# Nanobody substitutions against a Romboutsia single-strand DNA-binding protein

The target was a Romboutsia protein annotated as single-strand DNA-binding, or possibly one domain of it. The site lay mainly on its strands, where hydrophobic and charged side chains mixed, and extended to the N-terminus and a helical segment.

Target sequence: MKATMRIKLKEKDIDHDKYIGTYKIIEIFDDIAEELLIRNEGHKGVLKEYEDLELIKPLVCGDHVDIIGQIIAFNDTILKIKFEVFKVLDGEHEKYLLTPELLCKAIGVFEVFPK

Starting nanobody: QVQLQESGGGLVQPGSSLRLSCAASGFTFSNYLMAWVRQAPGKGPEWVSSIDDYDGRTWYATSVKGRFSISRDNPSKTLYLQMNSLRPEDSAVYYCARFTNDVDSNLIDYRGQGTQVTVSS

Backbone model:
């Protein structure tokens, strides 16, 4: 099960200079995870931890990004979701990329309840 | 039409190794996260391992971590599971599974017929 969201990175989320703060990345991950958890489990579940968070390239204000969440592992009590953020539009030149560029990735571990 | 066909199961003694294969056809294999799921008699399905389509990252259930190794060969459209140090509790039907790329209610959209693994002395 995969969910996607496309957003424009906004000035209000800048941490310093033109760069988007890590708190925005976590907010985005939570939003896409909620969609997957409600669809798969019928409820939001509870975030337990993030594994393997990698900030590969900075998120820049004005860029457009695709956020992809995908369930990768499950049992009766947990769900693991991979998160990937791709740059798809360069905000400086207002130009879509031919190949989306991976900016960051993580694994979220969620506690789920009996259905 | 999507097809997944598992092979390589059998009856083995505890401590043995087996290598499962899954031949895939009818879809762009390299675009999908692939997994092994097993089911023992009288139990629900149990996720065993996944392998990522983008960077080849692998994930394992706690019960098999360190003993099992998932891999894929995209040119041959084949998924593998190397199973070492097999135990009686590993006895199950093993299914090759494709995770959906679409937004729907099914986490796994296709699986094969399965291959039986029986670990018994």
């Amino acid at each position: 099960m995969k969910a996607t969201m496309r957003i424009k990175l906004k000035e209000k989320d800048i941490d310093h200079d033109k760069y988007i703060g890590t708190y925005k990345i976590i907010e985005i991950f939570d939003d896409i995870a909620e969609e997957l958890l409600i669809r798969n489990e019928g409820h939001k579940g509870v975030l337990k931890e993030y594994e393997d968070l990698e900030l590969i390239k900075p998120l820049v204000c004005g860029d457009h990004v695709d956020i992809i969440g995908q369930i990768i592992a499950f049992n009766d009590t947990i769900l693991k979701i991979k998160f990937e953020v791709f740059k798809v539009l360069d905000g400086e030149h207002e130009k879509y990329l031919l190949t989306p560029e991976l900016l960051c990735k993580a694994i979220g571990v969620f506690e789920v309840f009996p259905k | 039409q999507v097809q997944l066909q598992e092979s390589g199961g059998g009856l083995v003694q505890p401590g043995s190794s087996l290598r499962l294969s899954c031949a895939a056809s009818g879809f762009t294999f390299s675009n999908y996260l692939m997994a092994w799921v097993r089911q023992a008699p009288g139990k629900g399905p149990e996720w065993v391992s996944s392998i990522d389509d983008y960077d080849g990252r692998t994930w394992y259930a706690t019960s098999v971590k360190g003993r099992f190794s998932i891999s894929r060969d995209n040119p041959s459209k084949t998924l593998y599971l190397q199973m070492n140090s097999l135990r009686p509790e590993d006895s199950a039907v093993y299914y090759c599974a494709r995770f959906t790329n679409d937004v729907d209610s099914n986490l796994i959209d296709y699986r094969g017929q399965g291959t039986q693994v029986t670990v018994s002395s």

All structures and binding effects came from a model that predicts complexes and rates their interfaces; none was measured. Numbering ran sequentially along each chain, without an antibody scheme. Each candidate was compared with the parent sequence, meaning the best design up to that point.

## Arg57Glu

Arg57Glu in CDR2 was predicted to bind more weakly. The arginine had formed a salt bridge with target Glu84 and rested against target Lys105 despite their like charges. Glutamate may have been repelled by Glu84, though the candidate had no reliable pose to confirm this.

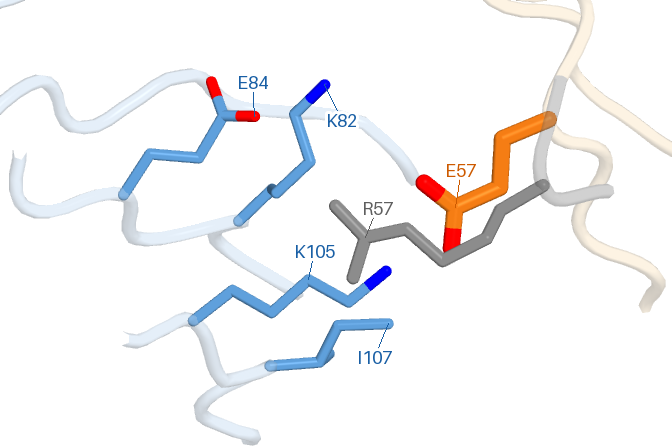
Arg57Glu, with the old side chain in gray, the new one in orange and target Lys82, Glu84, Lys105 and Ile107 in blue. In every panel, a dashed line is a polar contact in that particular model; some don't hold up in repeat predictions, and the text doesn't count them.

## Asn101Asp

The predicted effect of Asn101Asp in CDR3 was negative. The asparagine had hydrogen-bonded to target Lys2. Aspartate might seem a natural partner for lysine, but the model could not place this candidate confidently, and the contacts left the result unexplained.

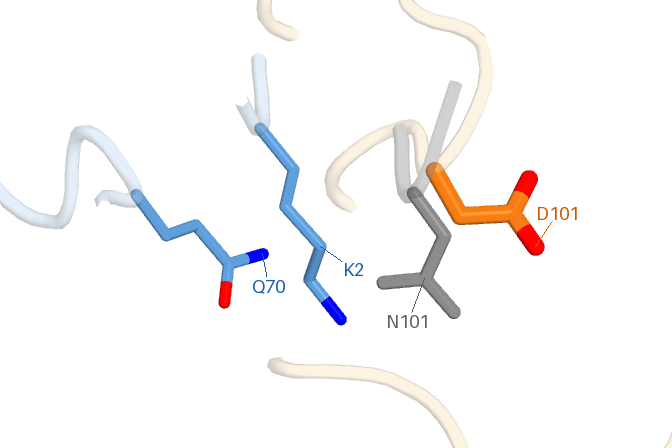
Asn101Asp laid onto the parent's pose, with target Lys2 and Gln70.

## Tyr54Val

With Tyr54Val in CDR2, the modelled interaction got weaker. The tyrosine had packed against target Phe86. No dependable pose emerged, but a short, branched valine probably could not replace the reach and flat surface of an aromatic ring.

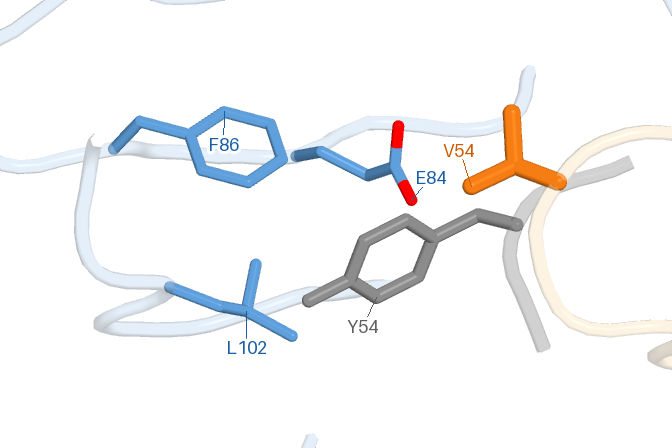
Tyr54Val with target Glu84, Phe86 and Leu102.

## Ser105Pro

Ser105Pro in CDR3 was inferior by the score. The serine had only grazed target Met1, so lost contact explained little. Proline restricts the backbone and may have disturbed the loop, although the resulting structure was too uncertain to tell.

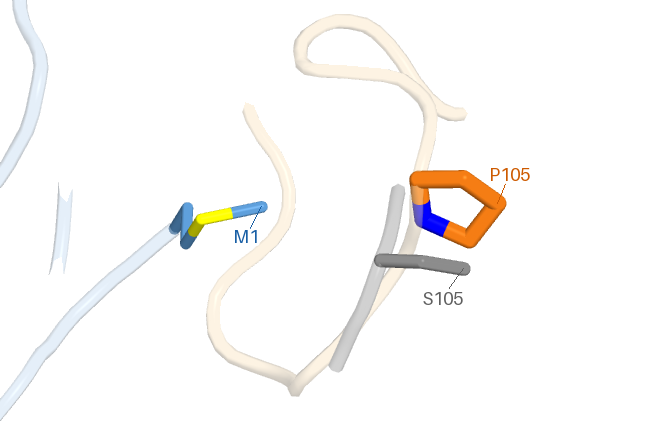
Ser105Pro with target Met1.

## Leu33Asp

Leu33Asp in CDR1 was less likely to bind, by the model. The leucine had lain against target Gln70 and Ile72. Aspartate's placement was unresolved, but holding a charge beside hydrophobic Ile72 would plausibly cost both hydration and packing.

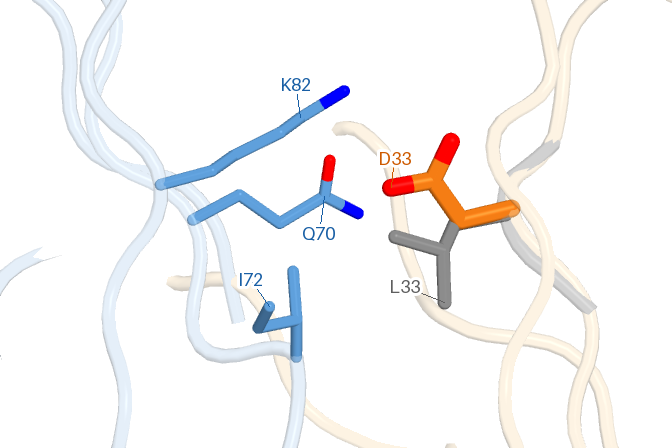
Leu33Asp overlaid on the parent's pose, with target Gln70, Ile72 and Lys82.

## Leu33Lys

Leu33Lys was predicted to bind more weakly too, and gave no trustworthy pose. Since both charges fared poorly in place of leucine, its nonpolar packing on target Gln70 and Ile72 was probably what mattered.

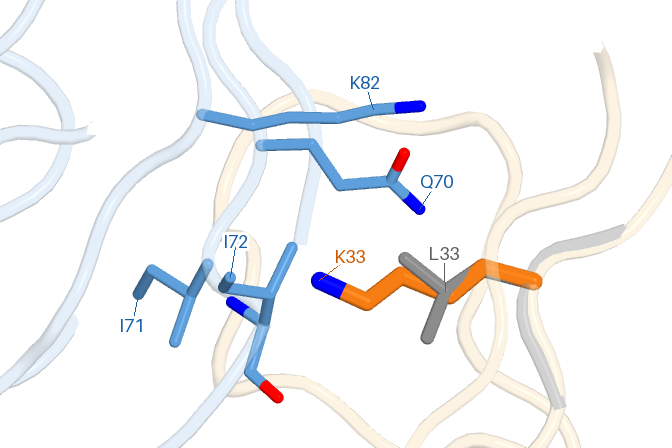
Leu33Lys overlaid on the parent's pose, with target Gln70, Ile71, Ile72 and Lys82.

## Leu107Glu

For Leu107Glu in CDR3, the predicted effect was negative. The leucine had nestled among target Met1, Ile71 and Phe74. The new arrangement was uncertain, but those hydrophobic side chains likely offered a carboxylate little in exchange for the water it would shed.

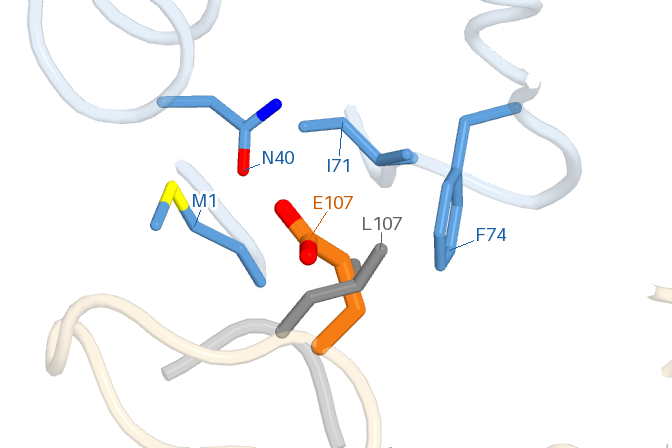
Leu107Glu with target Met1, Asn40, Ile71 and Phe74.

## Asp52Ala

Asp52Ala in CDR2 weakened the modelled interaction. The aspartate had packed against target Lys82 and formed a salt bridge with it, while lying near the like-charged target Glu84. Losing the attraction presumably outweighed any relief from repulsion, though the alanine candidate could not be positioned reliably.

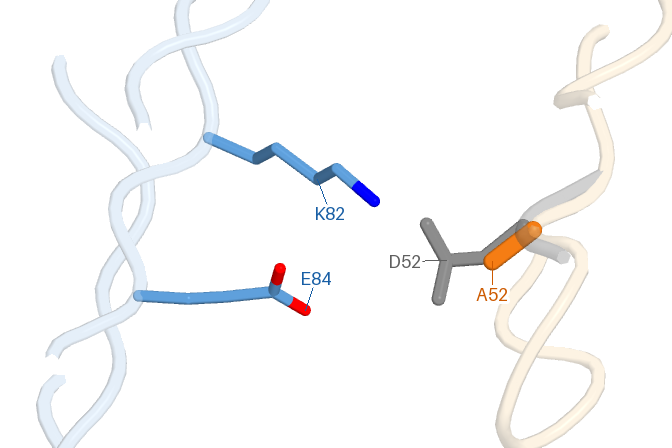
Asp52Ala laid onto the parent's pose, with target Lys82 and Glu84.

## Trp59Ile

By the score, Trp59Ile in CDR2 was inferior. The broad indole had spanned target Ile72 and Ile107. Isoleucine was still hydrophobic but perhaps too small to cover both, a point its doubtful pose could not settle.

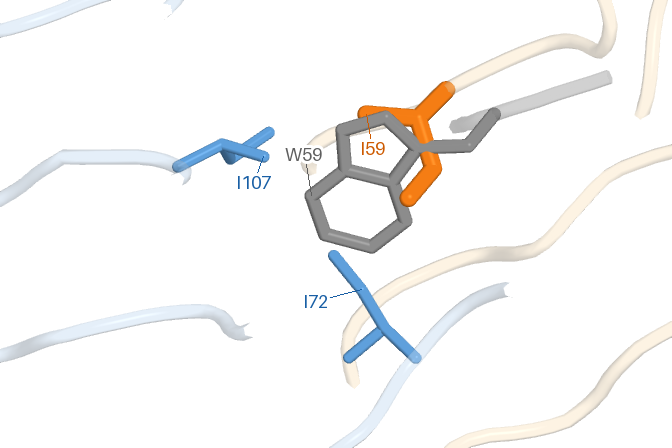
Trp59Ile with target Ile72 and Ile107.

## Asn101Pro

The model rated Asn101Pro less likely to bind and found no convincing placement for it. Proline lacks the side-chain amide of asparagine, which had hydrogen-bonded to target Lys2. Together with the aspartate result, this tentatively suggested a preference for a neutral polar residue.

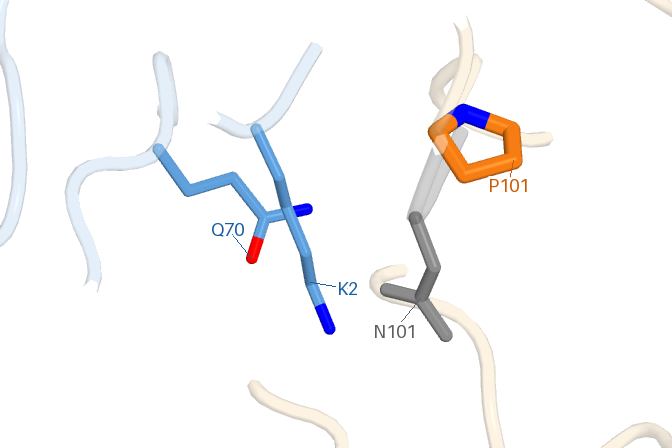
Asn101Pro with target Lys2 and Gln70.

## Tyr54Asp

Tyr54Asp had a negative predicted effect, so the starting nanobody remained the parent sequence. The new contacts could not be assigned. Like valine, aspartate removed the ring that had met target Phe86, making lost aromatic packing the simplest explanation for both.

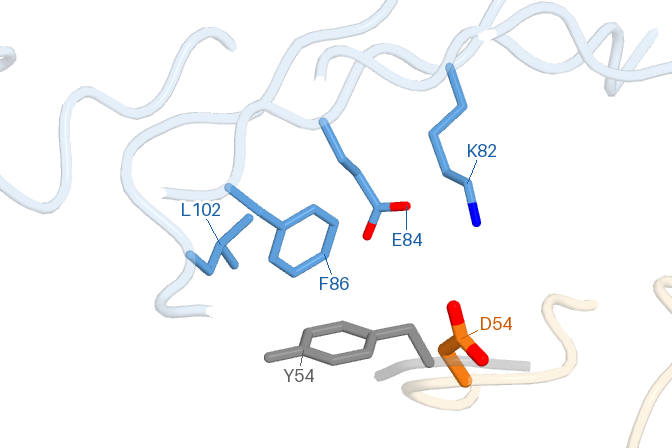
Tyr54Asp with target Lys82, Glu84, Phe86 and Leu102.

## Thr100Gly

Thr100Gly in CDR3 was predicted to bind far more tightly and became the parent sequence. Threonine had packed on target Met1 and shared a backbone-to-backbone hydrogen bond with it. Glycine kept only the hydrogen bond, so the contacts alone did not explain the gain. Having no side chain, it may have relieved crowding or allowed a loop conformation that was difficult for a β-branched threonine.

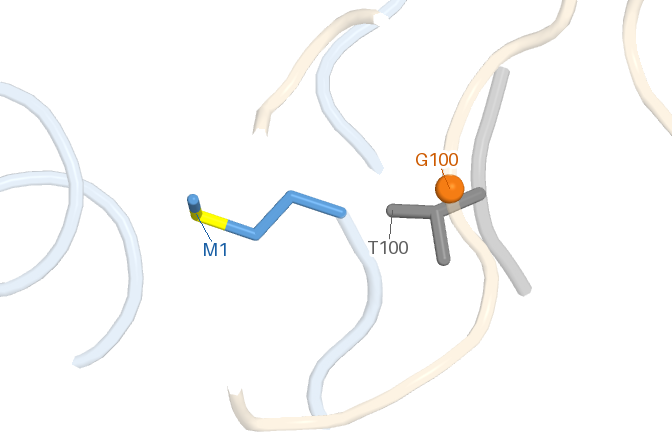
Thr100Gly with target Met1.

## Trp59Ile on the Gly100 parent

When Trp59Ile was made in this parent sequence, the modelled interaction got much weaker. Isoleucine retained tryptophan's contact with target Ile72 but lost target Ile107, which binder Arg57 now touched.

Elsewhere, binder Tyr54 stopped packing on target Phe86, and binder Asp52 lost its packing on target Lys82 and its proximity to target Glu84. The large ring therefore seemed to help seat the rest of CDR2.

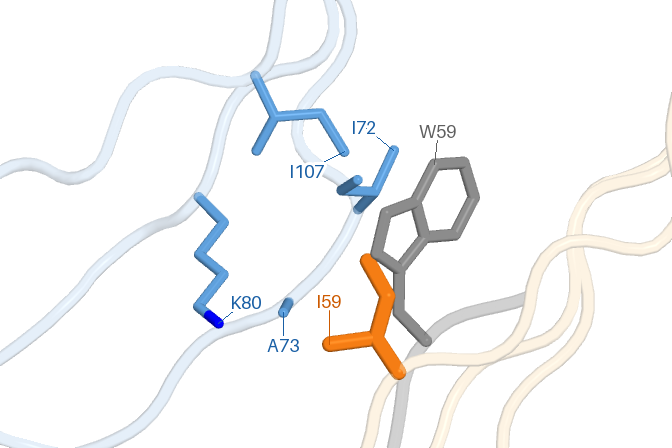
Trp59Ile with target Ile72, Ala73, Lys80 and Ile107.

## Trp59Leu

Trp59Leu was far inferior by the score, and its pose was unreliable. Leucine branches differently from isoleucine, yet neither could stand in for tryptophan. Bridging target Ile72 and Ile107 apparently required breadth as well as hydrophobicity.

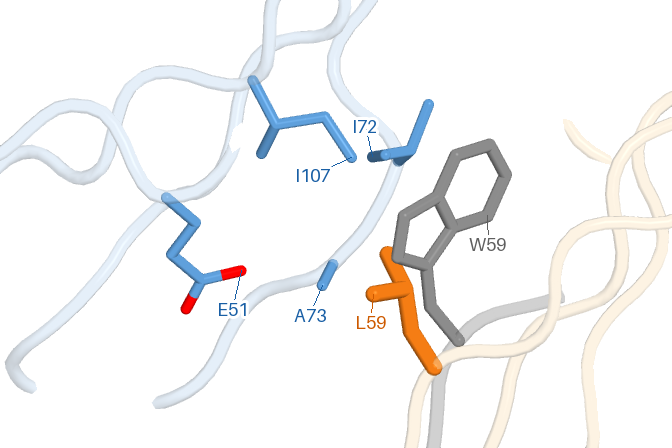
Trp59Leu with target Glu51, Ile72, Ala73 and Ile107.

## Val103Ile

With Val103Ile in CDR3, the modelled interaction got stronger, and the substitution joined Thr100Gly in the parent sequence. Valine had made a backbone hydrogen bond to target Arg39. Isoleucine packed on Glu35, Leu36 and Arg39 of the target helix and formed a backbone-to-backbone hydrogen bond with target Lys2. Binder Asp104 also gained a salt bridge with target Arg39.

The extra carbon probably filled space against the helix, where even charged residues offer nonpolar stems, and may have settled the loop into position for those polar contacts.

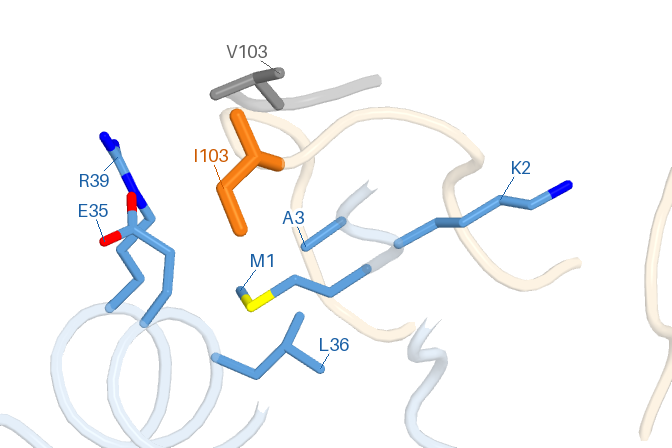
Val103Ile with target Met1, Lys2, Ala3, Glu35, Leu36 and Arg39.

## Arg57Tyr

Arg57Tyr was less likely to bind, by the model, and was not kept. Arginine had paired with target Glu84 while lying near target Lys82 and Lys105, whereas tyrosine made no consistent target contact. Binder Asp55 also ceased to lie near Glu84, but less like-charge crowding did not rescue the candidate. As with Arg57Glu, the missing salt bridge was the likely cost.

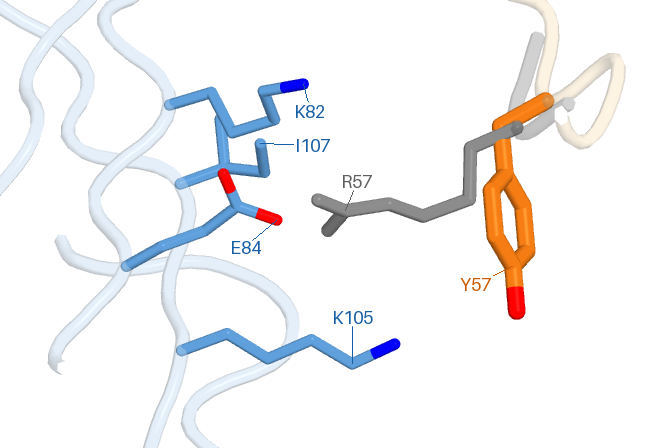
Arg57Tyr with target Lys82, Glu84, Lys105 and Ile107.

## Leu107Glu on the Gly100/Ile103 parent

In this parent sequence, Leu107Glu was predicted to bind far more weakly. Leucine had packed against target Ile71 and Phe74. Glutamate kept Phe74 and both touched and hydrogen-bonded to target Asn40, but lost Ile71. The new bond apparently could not pay for lost hydrophobic packing and a charge beside a nonpolar patch.

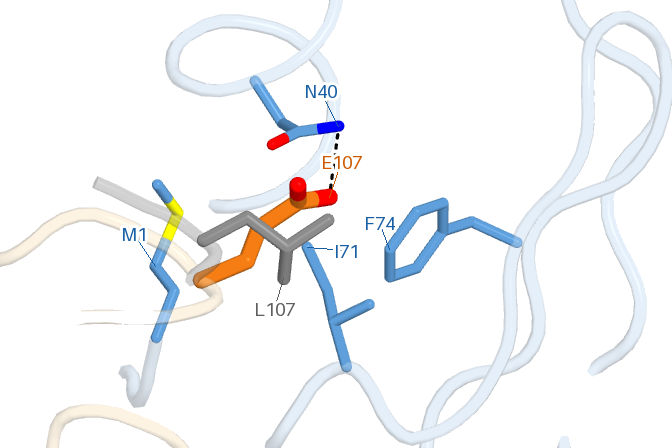
Leu107Glu with target Met1, Asn40, Ile71 and Phe74.

## The final sequence and the target's preferences

The best design carried Thr100Gly and Val103Ile. It was predicted to bind far more tightly than the starting nanobody, although confidence in its interface was only moderate.

Final nanobody: QVQLQESGGGLVQPGSSLRLSCAASGFTFSNYLMAWVRQAPGKGPEWVSSIDDYDGRTWYATSVKGRFSISRDNPSKTLYLQMNSLRPEDSAVYYCARFGNDIDSNLIDYRGQGTQVTVSS

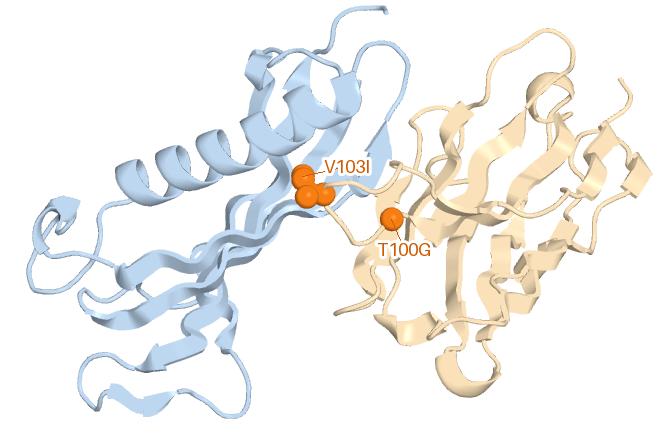
The whole final complex, with the target in pale blue, the binder in pale orange and the side chains changed from the start as orange spheres.

The predictions favored hydrophobic cover over the target strand from Gln70 to Phe74, supplied by binder Leu33, Trp47, Trp59, Phe99, Leu107 and Ile108, with binder Ser50 hydrogen-bonding to the backbone of target Ile72. Of these, only positions 33, 59 and 107 were varied. Leucine was preferred to charged residues at 33 and 107, and tryptophan to smaller aliphatic residues at 59.

In the rest of CDR2, the model preferred an aromatic ring at 54 against target Phe86, an acid at 52 for target Lys82 and arginine at 57 for target Glu84. Both salt bridges appeared worth keeping despite like charges nearby.

In CDR3, it favored glycine at 100 beside the target's N-terminus and isoleucine at 103 against the helix, with binder Asp104 paired to target Arg39. The changes to avoid, by these predictions, were charges on the hydrophobic patch, loss of the CDR2 rings or salt bridges, aspartate at binder position 101, and proline at 101 or 105.